Designing a minibinder against the sporulation protein YqfC

How can a small protein hold on to a surface that is partly greasy and partly bare backbone? The chosen site on YqfC, a sporulation protein from Sulfoacidibacillus, mixes hydrophobic side chains with a strand edge whose backbone groups need hydrogen bond partners. A binder has to serve both at once.

Target sequence: MKRRWRDKTEHMAADLLEVPKDTLLHVPRVMLVGNEQVVVDNYKAILSFEPELIRIALVKGEVAIKGNGLVLKVIVPEQLVIEGTVSSVDFQ

Starting binder: SRLLNIKFKIKDKDGKTLTQPFELDPDSKKSLIVLLQIIGNHLGDFDEKEIEELADEILEKFENRDEKALEKMKEILQKFAKEKNGELEVEIQ

Folding the sequences together gives this model.
Amino acid sequence: MKRRWRDKTEHMAADLLEVPKDTLLHVPRVMLVGNEQVVVDNYKAILSFEPELIRIALVKGEVAIKGNGLVLKVIVPEQLVIEGTVSSVDFQ
Amino acid sequence: SRLLNIKFKIKDKDGKTLTQPFELDPDSKKSLIVLLQIIGNHLGDFDEKEIEELADEILEKFENRDEKALEKMKEILQKFAKEKNGELEVEIQ
């Protein structure tokens, strides 16, 4: 397990002055807007797409969005917008 | 950049239909790959290398976003669907 706080905090404090904004913005991010919209930032690929299940590859692992009537509303390189009735969001 | 407003009607070999309106960035290979994955996923068959090659072909035709480029993209998508034993109707705004 490499989740030691001290190593990352010490390097992060020294490195933030040198890190481009784009590097920090490339972290995968999943935002829920109620239970009717999911916004996925910095996705890698779509793995599968069904109205009840959308699987999206991230740089590490994947996110599975379960629900009903799920559709992709917006498809751009930095972001997917999914609409429908969302029942769960699972990271795998 | 300007997004295309697209509406797909995809019919598989069994007559199962997916109608999907969406906004797409056509100047992005990544976005075009997602588009092709939607089609391939509904038709039950897609190959990642094939999809990447089709996305590259669409990008080459899409330099000017003129009516010829839009029609060529439509033809490529419809041919892809037909090769997977499906039918695709495409409306682009």

No binding experiments were done, so every structure and outcome here comes from computational prediction.

At the start, the binder's second strand pairs with the target through backbone hydrogen bonds, from Glu23 to the target's Lys73 and Ile75, and from Asp25 in the following loop to Ile75. The binder's first helix lies across the target's Tyr43, Ile46, Phe49 and Leu72. Each variant is made from the best design so far and compared with it.

What does Leu24Phe do in the binder's second strand?

Result: The replacement is predicted to be tolerated, with no real gain, and is not kept. Leucine and phenylalanine both rest against the target's Ile75, so the larger ring appears to fit without finding a new partner.

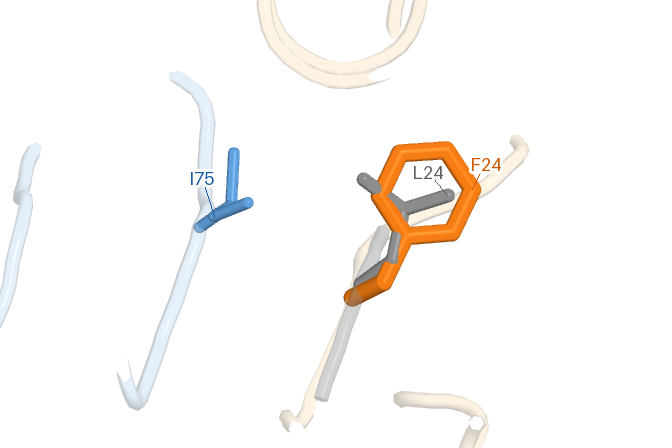
Leu24Phe beside the target's Ile75, with the old side chain in gray, the new one in orange and target residues in blue. Dashes in these pictures mark polar contacts in a single prediction; the discussion ignores those that don't recur across predictions.

How does Ser28Ile fare in the loop before the first helix?

Result: It is predicted to be severely damaging and is dropped. Serine sits against the target's Pro77, whereas with isoleucine the binder has no reliable modelled position. A bulky, branched side chain may crowd this loop, though there are no new contacts to confirm that.

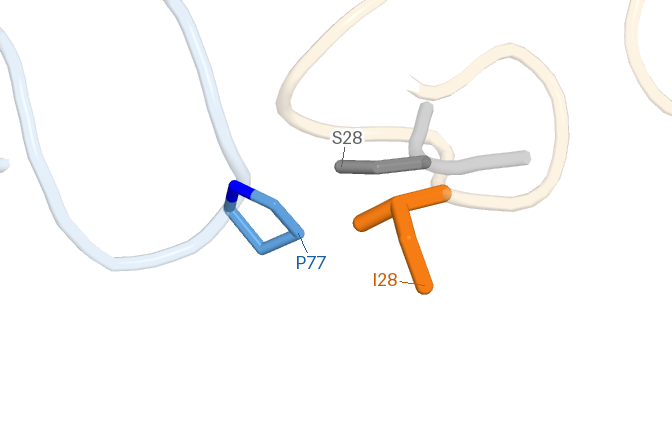
Ser28Ile with the target's Pro77.

What happens with Ser31Val, early in that helix?

Result: Predicted affinity rises, and this becomes the best design so far. Serine only grazes the target's Ile75, Val76 and Pro77, while valine settles against them. A nonpolar side chain probably suits this patch better than a hydroxyl does. Elsewhere, the binder's Gln20 reaches the target's Val71, while its Leu24 and Asn41 lose some packing.

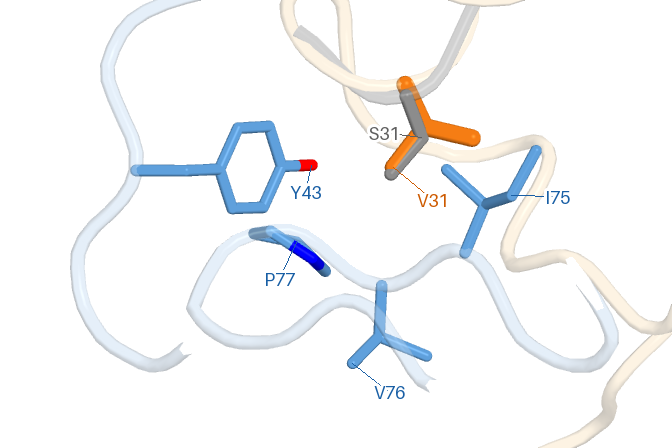
Ser31Val with the target's Tyr43, Ile75, Val76 and Pro77.

Does Gly40Ala, further along the helix, make a difference?

Result: Predicted affinity is essentially unchanged, so glycine stays. Alanine generally favors helices more than glycine does, but neither makes lasting contact with the target here.

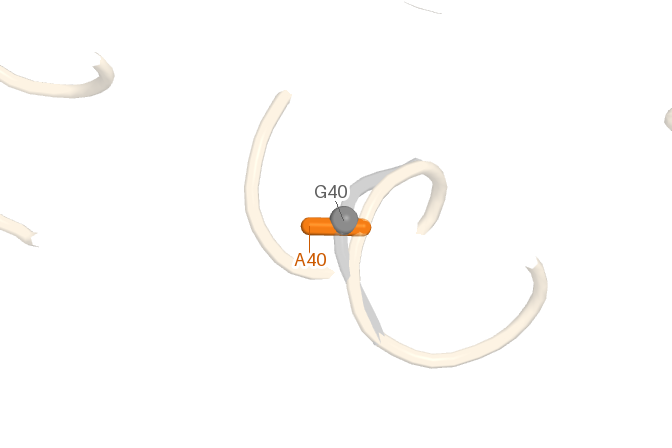
Gly40Ala, with no target residue near enough to draw.

What about Leu18Arg and Phe22His together in the second strand?

Result: The pair is computed to be neutral and is not carried forward. Leu18 lies against the target's Phe49 and Pro51, whereas arginine only brushes Pro51. Histidine trades Phe22's contact with the target's Ile75 for packing and a hydrogen bond to the backbone at Leu72. The binder's Gln20 loses its own bond to Leu72 and its contact with Val71. Gains and losses may cancel, but the replacements cannot be judged separately.

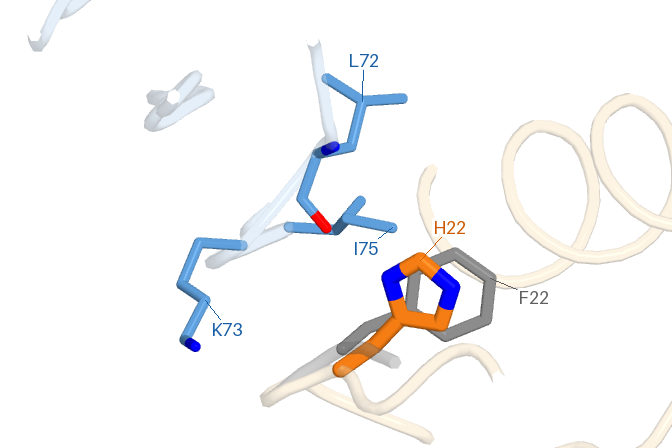
Phe22His with the target's Leu72, Lys73 and Ile75.

How does the same strand respond to Pro21Asp?

Result: This is predicted to be advantageous and is kept. Proline hardly meets the target's Leu72, and aspartate only skims Leu72 and Lys73, so direct contacts explain little. Proline lacks a backbone NH and fits poorly in many strands, so removing it may let this one settle. The binder's Leu24 regains the target's Ile75 and its Ile38 reaches Ile46, although Gln20 leaves Val71.

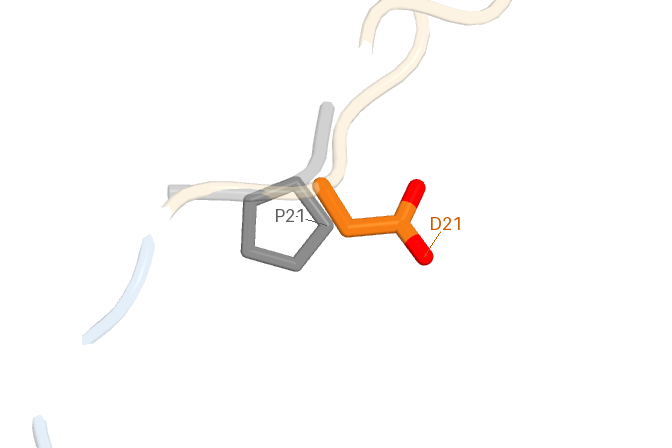
Pro21Asp, with no target residue within drawing distance.

What follows from Lys30Trp near the start of the helix?

Result: Predicted affinity falls sharply, and lysine stays. Lys30 hydrogen bonds to the backbone of the target's Tyr43 and Pro77 and lies against Tyr43, Lys44 and Pro77. Tryptophan yields no dependable model of the complex. Its broad, rigid ring presumably cannot stand in for a slender chain with a charged tip.

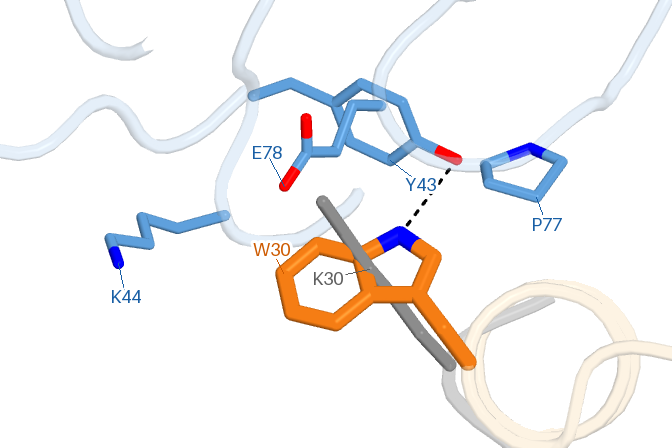
Lys30Trp with the target's Tyr43, Lys44, Pro77 and Glu78.

What is the effect of combining Leu24Phe with Ser28Met?

Result: The combination is computed to be unfavorable and is set aside. Methionine touches the target's Pro77 as serine does, but phenylalanine keeps little of leucine's contact with Ile75, and the binder's Asp25 stops packing against Val76 and Pro77. Leu24Phe alone is tolerated in the starting design, which casts suspicion on extra bulk at position 28, though the design has since changed and methionine is not tested alone.

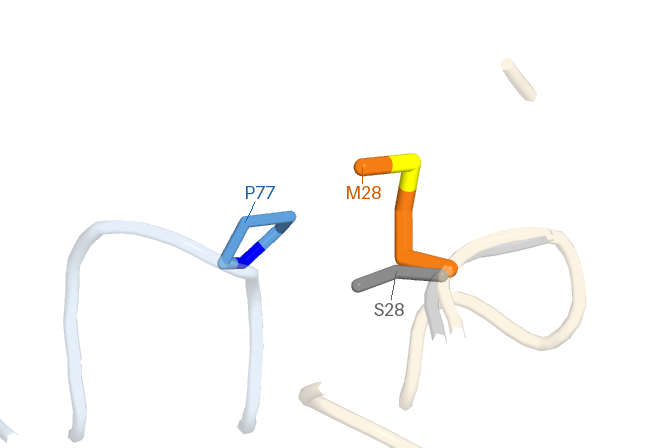
Ser28Met near the target's Pro77, with the old binder superimposed on the new pose.

What does the helix make of Lys30Arg?

Result: Predicted affinity falls, so lysine is retained. Arginine preserves the positive charge and the hydrogen bonds to the backbone of the target's Tyr43 and Pro77, but loses the packing against Tyr43, Lys44 and Pro77. Together with the tryptophan variant, this suggests that lysine's shape matters as well as its polar tip.

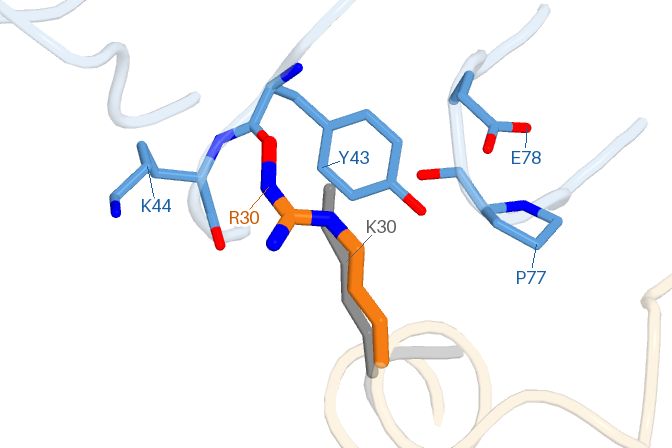
Lys30Arg with the target's Tyr43, Lys44, Pro77 and Glu78.

How does Val34Met fare, one turn further on?

Result: It is predicted to be damaging and is discarded. Valine nestles among the target's Tyr43, Ile46 and Ile75, while methionine keeps Tyr43 and Ile46 but loses Ile75. Both are hydrophobic, so the likely difference is the fit of a compact branch compared with a long, flexible chain.

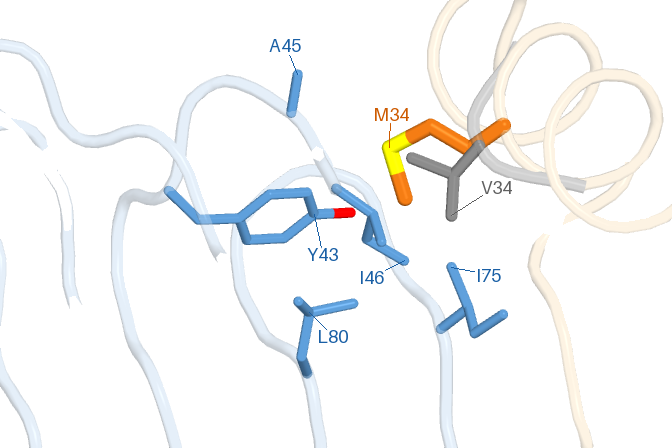
Val34Met with the target's Tyr43, Ala45, Ile46, Ile75 and Leu80.

What do Gln20Tyr and Phe22Leu do together in the second strand?

Result: The pair is computed to be favorable, and both are carried forward. Tyrosine keeps glutamine's hydrogen bond to the backbone of the target's Leu72 and packs against Val71 and Leu72 instead of Phe49. Leucine retains phenylalanine's contacts with the target's Lys73 and Ile75 but gives up Leu72. The binder's Asp21 gains a backbone hydrogen bond to Lys73, and its Val34 and Gln37 reach Phe49, while Leu18, Ser28 and Ile38 lose some packing. The strand may sit better overall, but neither replacement can be credited alone.

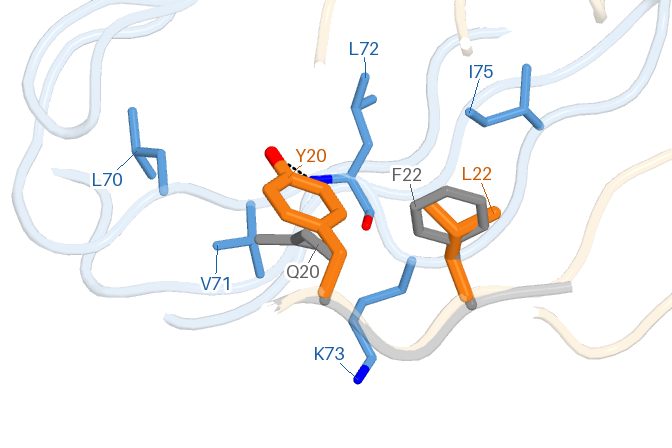
Gln20Tyr and Phe22Leu with the target's Leu70, Val71, Leu72, Lys73 and Ile75, the old binder overlaid on the new pose.

What happens with Val34Ala in the helix?

Result: Predicted affinity falls, and valine remains. Valine now touches the target's Ile46, Phe49 and Ile75, but alanine reaches only Ile46, probably leaving hydrophobic space unfilled. The binder's Tyr20 also leaves the target's Val71, and its Gln37 loses a hydrogen bond to the backbone of Ile46.

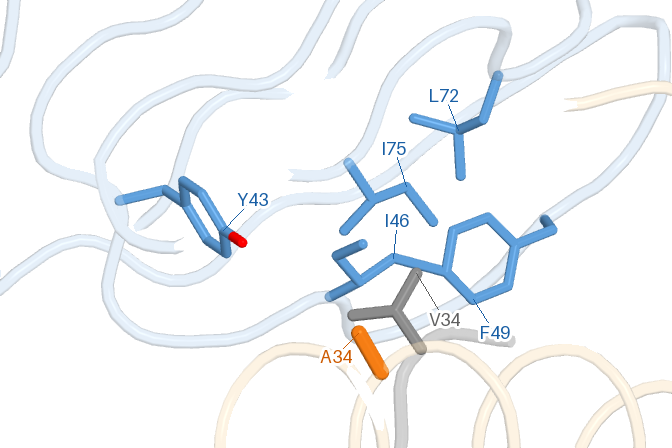
Val34Ala with the target's Tyr43, Ile46, Phe49, Leu72 and Ile75.

How about Asn41Ser, later in the helix?

Result: This is computed to be unfavorable and is not kept. Asparagine lies against the target's Phe49 and hydrogen bonds to its backbone. Serine makes only glancing contact, and is apparently too short for either job. The binder's Tyr20 shifts from the target's Val71 and Leu72 to Phe49, its Leu22 picks up Leu72, and its Val34 loses Phe49.

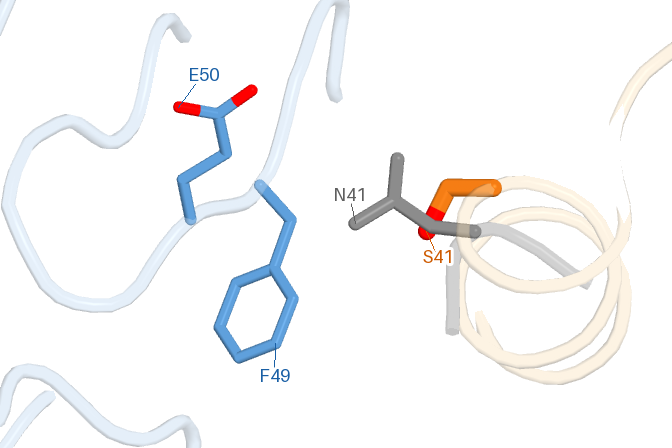
Asn41Ser with the target's Phe49 and Glu50.

What does Val31Pro do near the start of the helix?

Result: The replacement is predicted to be advantageous and gives the new best design so far. Proline covers the target's Ile75, Val76 and Pro77 just as valine does, so those contacts do not explain the gain. Proline is often comfortable in a helix's first turn, where its rigidity may steady the backbone. The binder's Ser28 regains the target's Pro77, while its Leu22 loses Ile75.

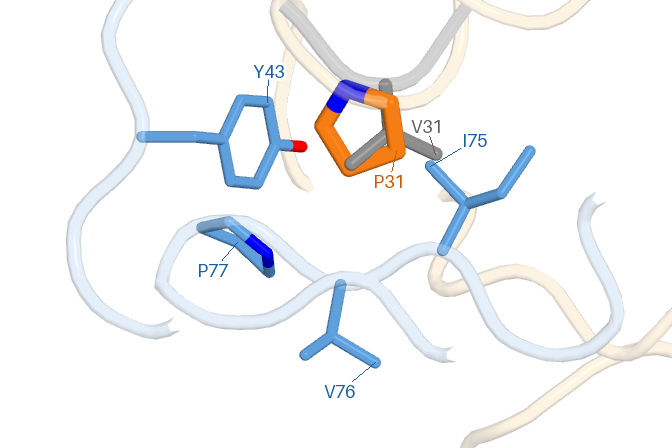
Val31Pro with the target's Tyr43, Ile75, Val76 and Pro77.

What is the effect of Pro31Ala at the same position?

Result: Predicted affinity falls, so proline stays. Alanine keeps the target's Ile75 but loses Val76 and Pro77. Considered alongside serine and valine, it suggests that this position needs enough nonpolar bulk to span the patch.

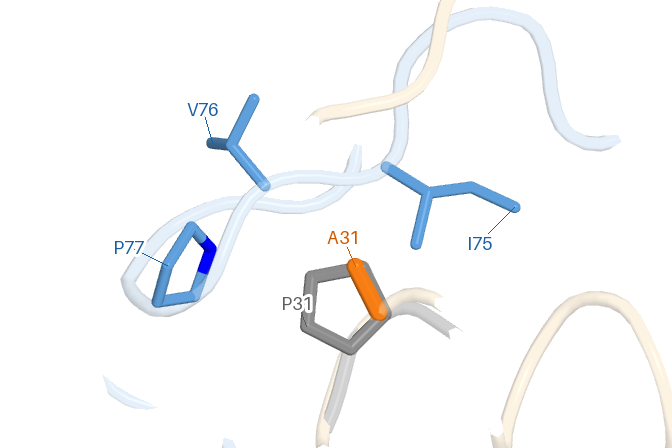
Pro31Ala with the target's Ile75, Val76 and Pro77.

How does Val34Ala behave with Pro31 in place?

Result: It is again predicted to be damaging and is dropped. Of valine's partners on the target, alanine now keeps Ile75 and loses Ile46 and Phe49. In both settings, a methyl group seems too small to bridge them.

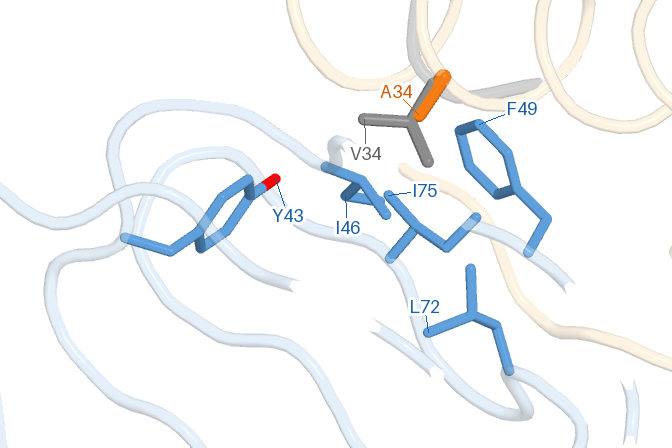
Val34Ala with the target's Tyr43, Ile46, Phe49, Leu72 and Ile75.

The best design overall carries Gln20Tyr, Pro21Asp, Phe22Leu and Ser31Pro, the last reached by way of valine. Its interface is modelled with confidence, and its predicted binding is far better than that of the starting design.

Final binder: SRLLNIKFKIKDKDGKTLTYDLELDPDSKKPLIVLLQIIGNHLGDFDEKEIEELADEILEKFENRDEKALEKMKEILQKFAKEKNGELEVEIQ

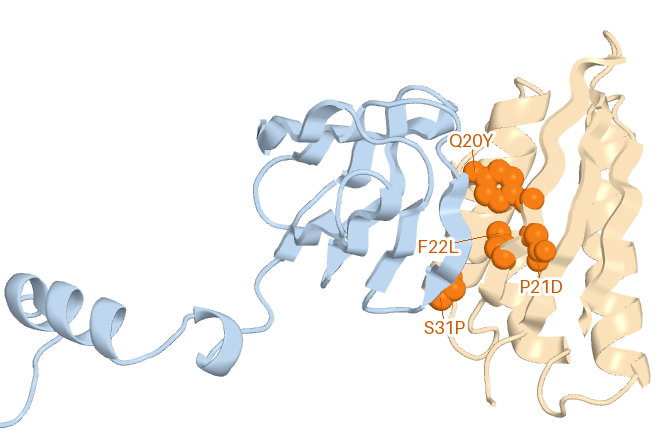
The final complex, with the target in pale blue, the binder in pale orange and side chains that differ from the start as orange spheres.

So what does this target want? The predictions favor a binder strand that pairs with the backbone of the target's Lys73 and Ile75 through binder positions 21, 23 and 25, with aspartate preferred to proline at 21. Tyr20 and Leu22 are favored as a pair, covering the target's Val71, Leu72 and Lys73.

On the binder's helix, they favor compact hydrophobic side chains: proline, or failing that valine, at 31 against the target's Ile75, Val76 and Pro77, and valine at 34 among Ile46, Phe49 and Ile75. On either side, Lys30 and Asn41 combine packing with hydrogen bonds to the target's backbone.

The predictions argue against bulk at binder position 28, tryptophan or arginine at 30, serine or alanine at 31, methionine or alanine at 34, and serine at 41. Phenylalanine at 24 and alanine at 40 bring no computed benefit.